Mutations in an antibody Fv modelled against a DUF2187 domain-containing protein

The target was a DUF2187 domain-containing protein from Limosilactobacillus.

Target sequence: MADFEIGDIVKGKKFGPLEHEFSGVVEKVYTNSIMVSIQDFDPSDKSGVNELNGRAVIRQKEAKMVKAVPREEKKDDEETAEDAKSSKKS

Starting Fv, numbered sequentially along each chain: VH: EVQLVQSGAEVKKPGASVKVSCKASGYTFTNYFMYWVRQAPGQGLEWIGEIYPGLGVTNFNEKFKSRATLTVDTSTSTAYLELSSLRSEDTAVYYCARMGLEDYWGQGTLVTVSS VL: DIQMTQSPSSLSASVGDRVTITCKASQNVTYFLAWFQQKPGKAPKGLIYSASRLHSGVPSRFSGSGSGTDFTLTISSLQPEDFATYYCQQYTPGSLTFGQGTKVEIK

The predicted pose of the binder on its target:
């Protein structure tokens, strides 16, 4: 079971206007999703990547680990996942 | 042609909530982030947050995180911003926007908070 | 949070002047930097994205430069329609911050 952390390099399949696989760096981790800064992508997706401002959100089940950053015993949850959390009281 | 059409102006009392709608047309609503930005009279632009409608994932400016809620209705291609516990300093024009290679902005919704 | 500081806050210029506006980020934002123009009563209009790329339909007198933390918007020869407020914006993944704005006024 893959646990994703900020800094991990992952691959994702299609996202939004993108037609091809891409890879990038995990920037935020949510309960069931990750936000990825897109680094490598098919040249035909260049306009789509620009329309996404260089980022994608993908389900963790659909992401593939390419290179994990070292894991530390002291866990640091730098960002909360908004898509999987219960509604917050305001 | 991409269009973002927002709901009309609102007048609210302090402590109330407001919900602004933004109906999108001319593109695949679930494929792109929607941003919410506000501008108080005579002031600069201030990001409230963003939502990816395809997965419902949100990111917020920390200033608003406790009071702002972003939602979408994908069947009507409509995004919503709800801001609770309103104060007079929340008086502003609220914009929805799709920003990227091309920028598209709603016409703005004036929310006035006064006692 | 990433802070964006514009300089100057306002300036007065004449038609034909070369105008420079700077924007400084508190952290490295690489090329995730945009510039917007706003006229009173209107929604902002995007000018530059990715630090230096012009949006479609934007006159070539506008140019952007810089990367990392220091960015510049240049108007090579100011036109009457360029009197407006200009904002820089960082948009690194999951984060977005506008500068405080620079008002360009007629001298």
């Amino acid at each position: 079971m893959a646990d994703f952390e900020i800094g991990d390099i992952v691959k994702g399949k299609k996202f939004g206007p993108l037609e091809h696989e891409f890879s990038g760096v995990v920037e935020k981790v949510y309960t069931n999703s990750i936000m990825v800064s897109i680094q490598d992508f098919d040249p035909s997706d260049k306009s789509g990547v620009n329309e996404l401002n260089g980022r994608a959100v993908i389900r963790q089940k659909e992401a593939k680990m390419v290179k994990a950053v070292p894991r530390e015993e002291k866990k640091d949850d730098e960002e909360t996942a908004e898509d999987a959390k219960s509604s917050k009281k305001s | 042609e991409v269009q973002l059409v927002q709901s009309g102006a609102e007048v609210k009392k302090p402590g109330a909530s407001v919900k602004v709608s933004c109906k999108a047309s001319g593109y695949t609503f679930t494929n792109y982030f929607m941003y919410w930005v506000r501008q108080a009279p005579g002031q600069g632009l201030e990001w409230i947050g963003e939502i990816y409608p395809g997965l419902g994932v949100t990111n917020f400016n920390e200033k608003f995180k406790s009071r702002a809620t972003l939602t979408v209705d994908t069947s009507t291609s409509t995004a919503y911003l709800e801001l609770s516990s309103l104060r007079s300093e929340d008086t502003a024009v609220y914009y929805c926007a799709r920003m990227g290679l091309e920028d598209y902005w709603g016409q703005g919704t004036l929310v006035t908070v006064s006692s | 949070d990433i802070q964006m500081t514009q300089s100057p806050s306002s300036l007065s210029a004449s038609v034909g002047d070369r105008v420079t506006i700077t924007c400084k980020a508190s952290q490295n934002v690489t090329y995730f930097l945009a510039w917007f123009q706003q006229k009173p009563g209107k929604a902002p209009k995007g000018l530059i994205y990715s630090a230096s790329r012009l949006h479609s339909g934007v006159p070539s007198r506008f140019s952007g430069s810089g990367s990392g933390t220091d960015f510049t918007l240049t108007i090579s020869s100011l036109q009457p329609e360029d009197f407006a407020t200009y904002y820089c914006q960082q948009y690194t993944p999951g984060s977005l911050t506008f500068g405080q704005g620079t008002k360009v006024e007629i001298k």

All structures and effects described here were predicted computationally, and none was measured in the laboratory.

1. VH L55F+M99L+L101E was computed to be favorable relative to the starting Fv and became the working design. In CDR-H3, VH E101 lay against target S47, N50 and E51 as the leucine had, and added hydrogen bonds to target S47 and N50. A polar side chain may suit this helical patch, despite the nearby negative charge of target E51. VH L99 kept the backbone hydrogen bond to target N53, and VH F55 in CDR-H2 still covered target V57, I58 and R59. The gain could not be assigned to any one mutation.

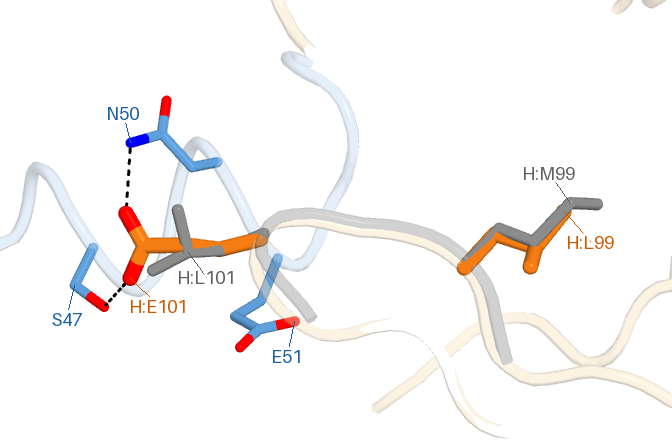
VH L101E and M99L with target S47, N50 and E51, showing old side chains in gray, new ones in orange and target residues in blue. In every panel, a dashed line is a polar contact in that particular model; a bond that most other predictions lack is treated as absent in the text.

2. VH V57N + VL P93T was computed to be unfavorable and was discarded. In CDR-H2, VH N57 stayed against target Y30 but exchanged nonpolar contact with target V57 for a hydrogen bond to target S33, possibly a poor trade. VL residue 93 in CDR-L3 shifted from target R55 to E27, and VH E101 lost a hydrogen bond to target N50.

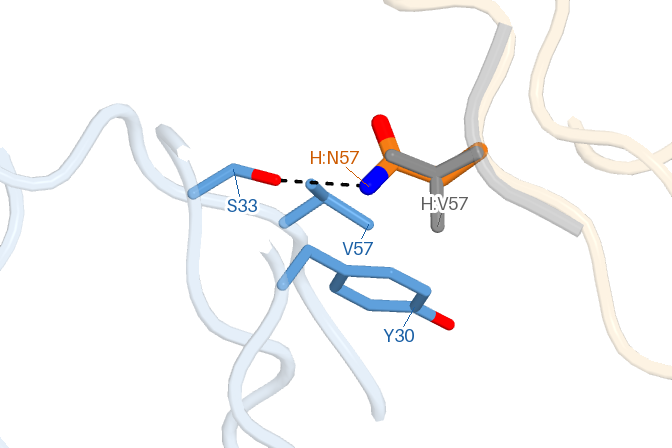
VH V57N with target Y30, S33 and V57.

3. For VH N31D+F33E, the computed effect was strongly unfavorable, and neither mutation was kept. In CDR-H1, VH N31 had rested on target G16 and P17, and VH F33 on target R55 and V57. The candidate could not be placed reliably, so the cost of replacing an aromatic ring with a charged group remained an inference.

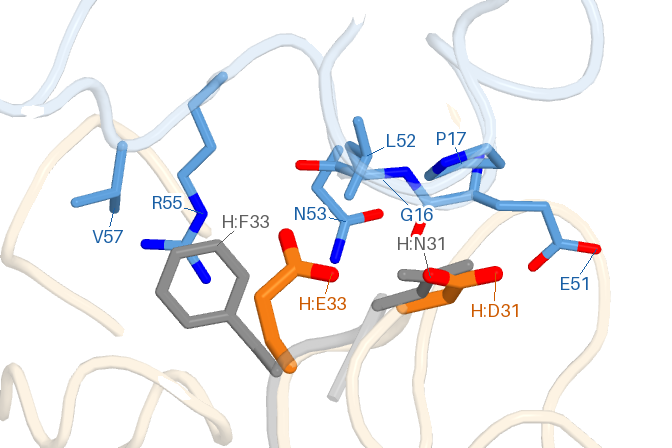
VH F33E and N31D laid onto the working design's pose, with target G16, P17, R55 and V57.

4. VH Y35S+R98Y was computed to be strongly unfavorable and was rejected. VH Y35 in CDR-H1 had hydrogen-bonded to target N53 and R55, while VH R98 in CDR-H3 had formed a salt bridge with target E51. No dependable complex emerged, but serine is probably too short for those hydrogen bonds, and tyrosine lacks arginine's charge.

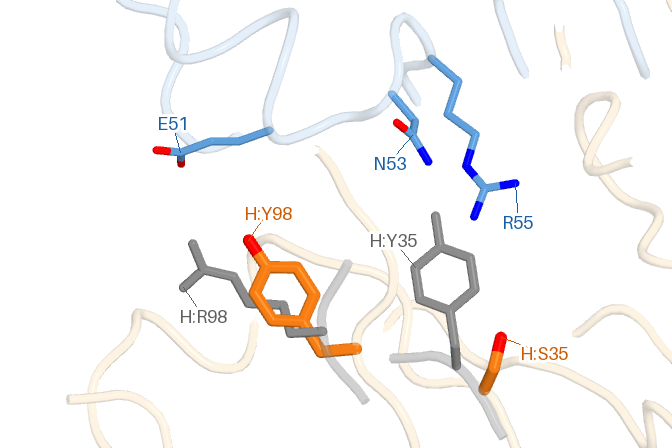
VH Y35S and R98Y with target E51, N53 and R55.

5. The candidate VH Y32V + VL P93S+G94W was dropped, its computed effect being highly unfavorable. VH Y32 in CDR-H1 had contacted target P17 and E51, VL P93 had met target R55, and VL G94 had grazed target M35 and R55. The new arrangement was uncertain, leaving lost aromatic packing and crowding by tryptophan as possible causes.

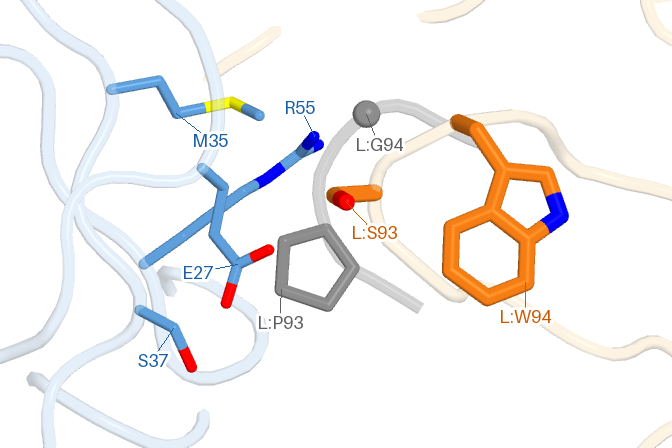
VL G94W and P93S laid onto the working design's pose, with target E27, M35, S37 and R55.

6. VH N31D+Y52P+L99V was computed to be strongly unfavorable and was not retained. In CDR-H2, VH Y52 had packed against target F15 and V57. Proline removed that ring and may have distorted the loop. Without a reliable structure, the fate of the contacts from VH N31 to target G16 and P17, and from the VH L99 backbone to target N53, was unknown.

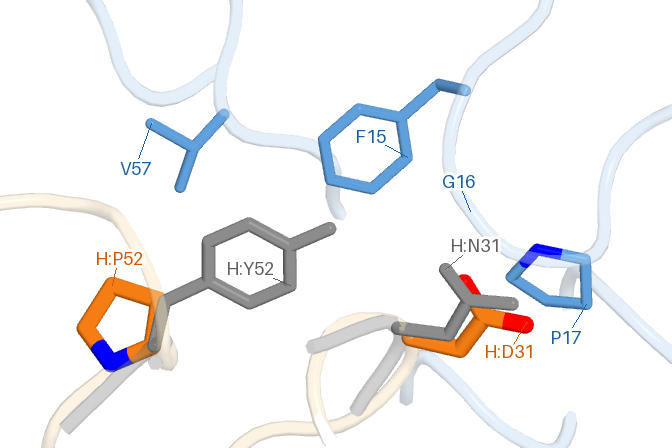
VH N31D and Y52P laid onto the working design's pose, with target F15, G16, P17 and V57.

7. With VH Y52R+T58N+L99V, the computed result was very unfavorable, and the working design stood. Arginine may fit poorly where VH Y52 had met the nonpolar target F15 and V57, whereas VH T58 had only brushed target K28 and Y30. No new contacts could be trusted, and VH L99V, shared with candidate 6, could also have been responsible.

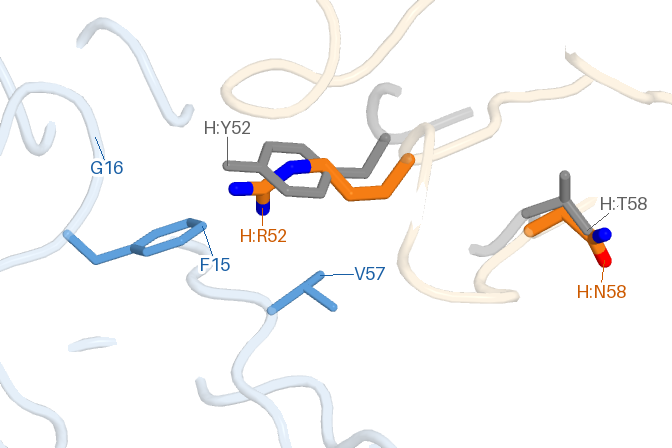
VH Y52R and T58N with target F15, G16 and V57.

8. VH Y32F + VL S50I was computed to be strongly unfavorable and was set aside. It removed the hydroxyl from a ring lying against target P17 and E51, and enlarged a CDR-L2 residue that had lightly touched target N50. Either lost hydroxyl, or the added bulk, may have mattered, but the predicted complex was too uncertain to tell.

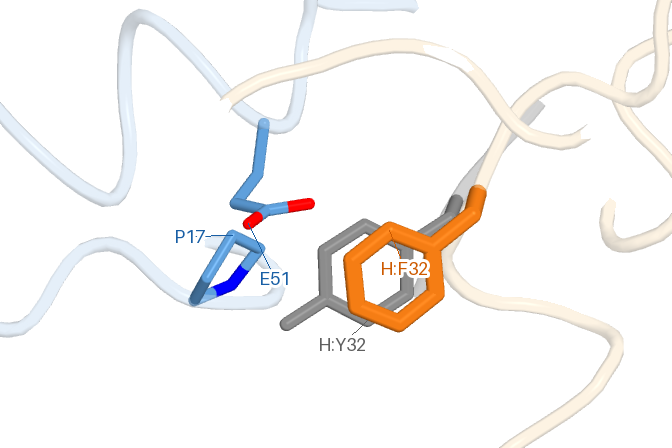
VH Y32F with target P17 and E51.

9. The effect of VH F33Y + VL P93W was computed to be highly unfavorable, so neither was adopted. VH Y33 kept the contacts with target R55 and V57, reached target L52 and hydrogen-bonded to the target R55 backbone. Where proline had met target R55, VL W93 also covered target E27, M35 and S37 and hydrogen-bonded to that glutamate. Elsewhere, VH E102 approached the like-charged target E51 and VH E101 lost a hydrogen bond to target N50. These contacts did not readily explain so large a penalty.

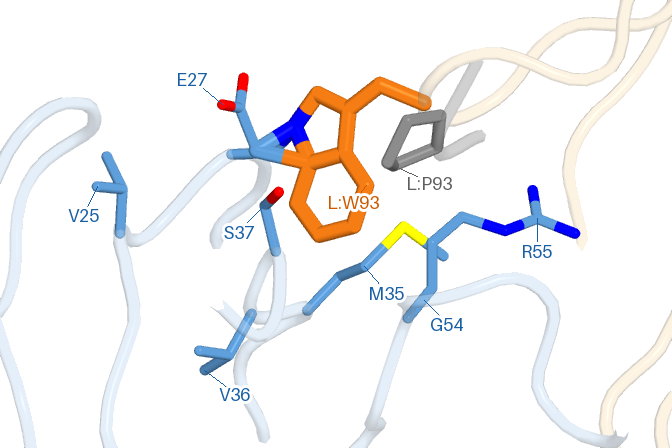
VL P93W with target E27, M35, S37 and R55.

10. VH D103S + VL G94N was computed to be favorable, and both mutations entered the working design. Where glycine had made only glancing contact, VL N94 packed against target E27 and M35 and hydrogen-bonded to the target E27 backbone, although VL P93 lost its packing against target R55. A small amide reaching this strand plausibly helped. VH residue 103 in CDR-H3 had no persistent target contact before or after, but could have contributed indirectly.

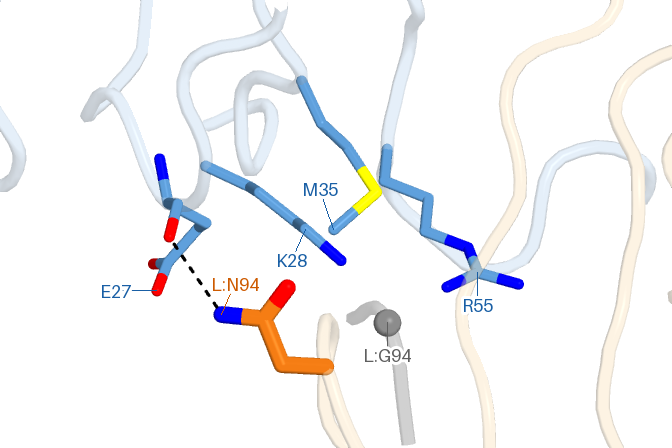
VL G94N with target E27, K28, M35 and R55.

11. VH E102D + VL T92S was computed to be roughly neutral and was not carried forward. In CDR-H3, VH D102 preserved the backbone hydrogen bond to target E51 while bringing a like charge near it, and VH E101 lost a hydrogen bond to target N50. Neither side chain at VL position 92 in CDR-L3 consistently met the target.

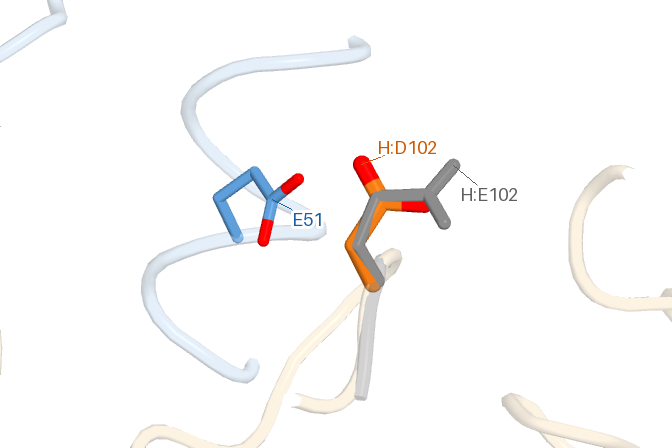
VH E102D with target E51.

12. VH E102D + VL V29I+R53N made little computed difference, leaving the working design unchanged. VH D102 again held its backbone bond to target E51, with the two acids close together, and VL residue 29 in CDR-L1 made no lasting target contact. In CDR-L2, VL R53N removed a positive charge near target K46, while VH F55 lost contact with target F15. These changes may have been minor or offset one another.

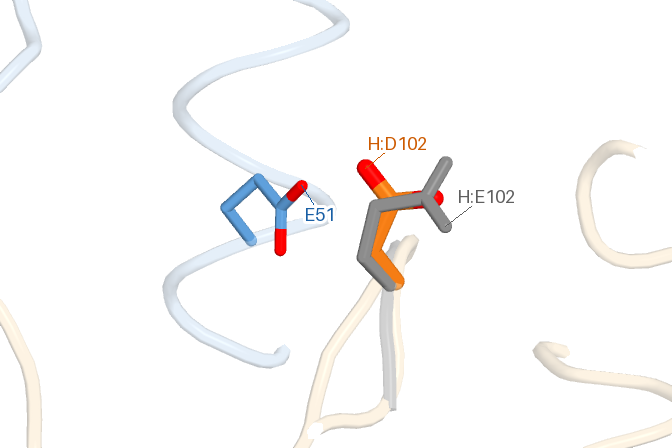
VH E102D beside target E51.

13. VH F55Y+G100L + VL Y49D was computed to be strongly unfavorable and was discarded. VH F55 had covered target F15, V57, I58 and R59, VH G100 in CDR-H3 had skimmed target N50, E51 and N53, and framework residue VL Y49 had leaned on target N50. Crowding or lost aromatic contact beside the target helix was conceivable, but no credible binding geometry was obtained.

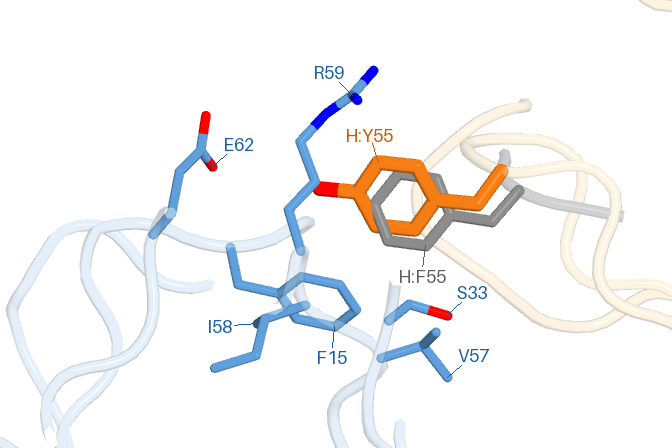
VH F55Y with target F15, V57, I58 and R59.

14. For VH F33G+T58P + VL N94Y, the computed outcome was very unfavorable, and the candidate was rejected. Glycine removed the ring that had rested on target R55 and V57. Proline may have disturbed the CDR-H2 backbone hydrogen bond to target K28, and tyrosine the bond from VL N94 to target E27. The candidate's position on the target was too doubtful to check either idea.

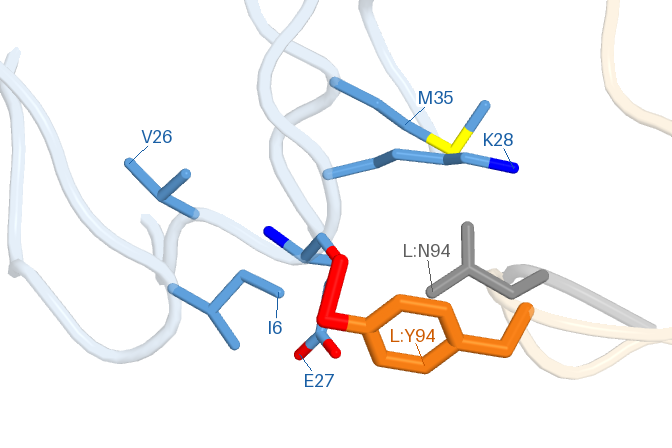
VL N94Y with target E27, K28 and M35.

15. VH Y52F+E101L + VL H55Y was computed to be strongly unfavorable and was not kept. VH L101 still packed against target S47, N50 and E51 but lacked glutamate's hydrogen bonds to the first two, which, together with candidate 1, suggested a preference for glutamate. VH F52 retained contact with target F15 and V57, and VL residue 55 in CDR-L2 had no stable target contact in either form. However, VH N31, F33 and F55 also lost contact with target P17, V57 and I58, respectively, so the cause was not isolated.

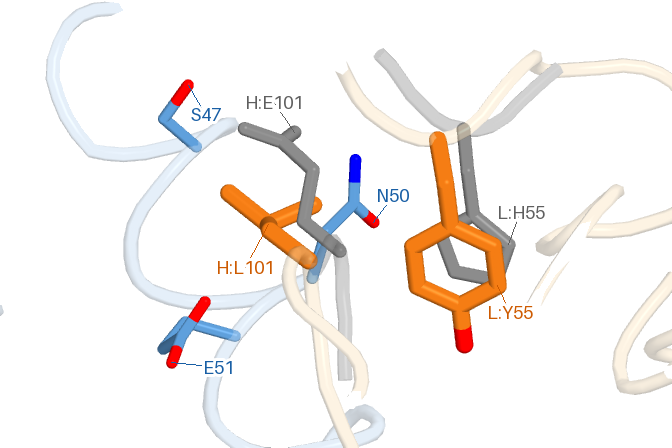
VH E101L and VL H55Y with target S47, N50 and E51.

16. VL Y49N+Y91F+N94D was computed to be highly unfavorable and was dropped. VL residue 49 traded packing against target N50 for a hydrogen bond to target N53, which VL residue 91 in CDR-L3 continued to touch. VL D94 lost asparagine's contacts and sat near the like-charged target E27. VH Y35 and L99 both lost hydrogen bonds to target N53, and VH F55 left target F15, suggesting a disturbance across the interface.

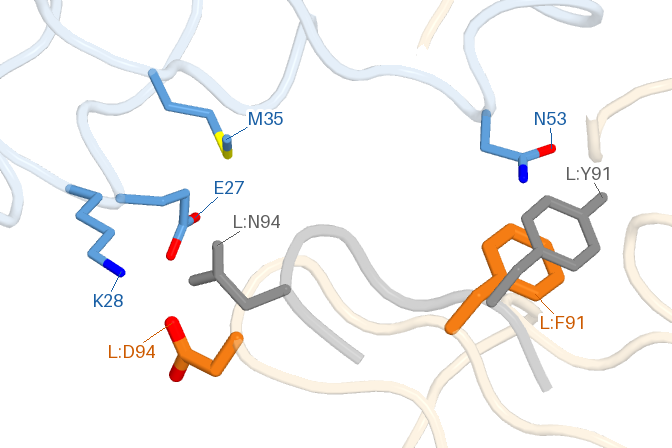
VL N94D and Y91F with target E27, K28, M35 and N53.

17. VL F32N+Y91V+N94D was computed to be about neutral and was not adopted. In CDR-L1, VL N32 turned a marginal contact with target N53 into a hydrogen bond. VL V91 kept touching target N53 and reached target R55, which also gained a bond from the VL T92 backbone. VL D94 left target E27 and M35 for a salt bridge with target K28, so aspartate's effect here probably depended on the accompanying mutations. Lost contacts from VH N31 to target P17 and from VL Y49 to target N50 may have balanced the gains.

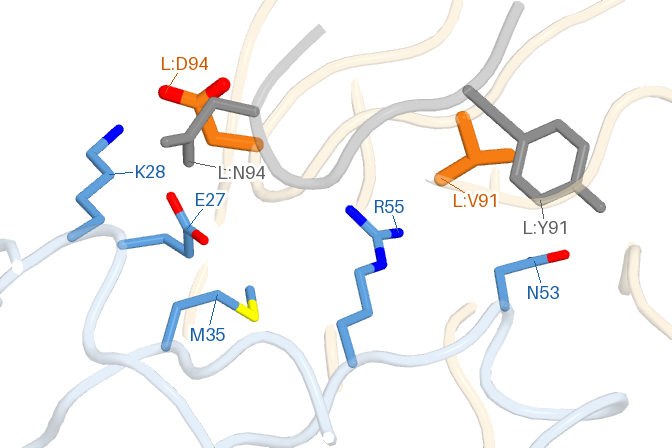
VL N94D and Y91V with target E27, K28, M35, N53 and R55.

The best design overall was candidate 10, carrying VH L55F+M99L+L101E+D103S + VL G94N. It was computed to be strongly favorable relative to the starting Fv, and its interface was predicted with confidence.

Final sequence: VH: EVQLVQSGAEVKKPGASVKVSCKASGYTFTNYFMYWVRQAPGQGLEWIGEIYPGFGVTNFNEKFKSRATLTVDTSTSTAYLELSSLRSEDTAVYYCARLGEESYWGQGTLVTVSS VL: DIQMTQSPSSLSASVGDRVTITCKASQNVTYFLAWFQQKPGKAPKGLIYSASRLHSGVPSRFSGSGSGTDFTLTISSLQPEDFATYYCQQYTPNSLTFGQGTKVEIK

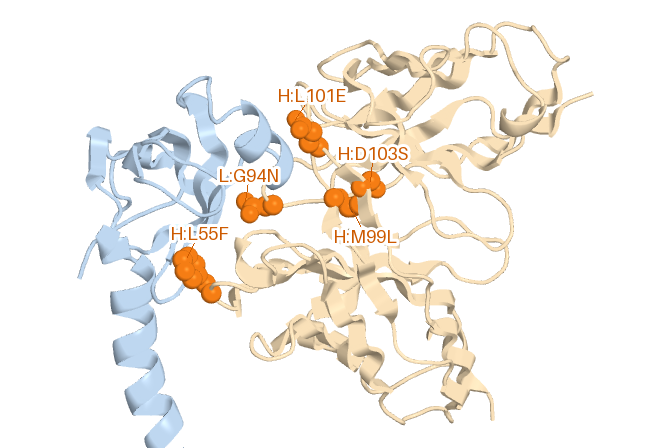
The whole final complex, with the target in pale blue, the Fv in pale orange and side chains that differ from the start as orange spheres.

The predictions favored a binder with aromatic side chains at VH 33, 52 and 55 around target F15, R55 and V57, and a small nonpolar one at VH 57 against target Y30 and V57. Beside this patch lay a polar network: VH Y35 bonded to target N53 and R55, VH N59 bonded to target K28 and Y30, and VH E50 and R98 formed salt bridges with target R55 and E51, respectively. Tyrosines at VH 32 and VL 49 flanked the target helix. The favorable candidates added hydrogen bonds from glutamate at VH 101 to target S47 and N50, and from asparagine at VL 94 to the target E27 backbone.

The predictions argued against removing the rings at VH 32, 33, 35 and 52 or VL 49, losing the charge at VH 98, and placing bulky residues at VH 100 or VL 93 and 94. Aspartate at VH 102 was tolerated without evident benefit. Because every candidate combined mutations, each of these single-position preferences remained an inference.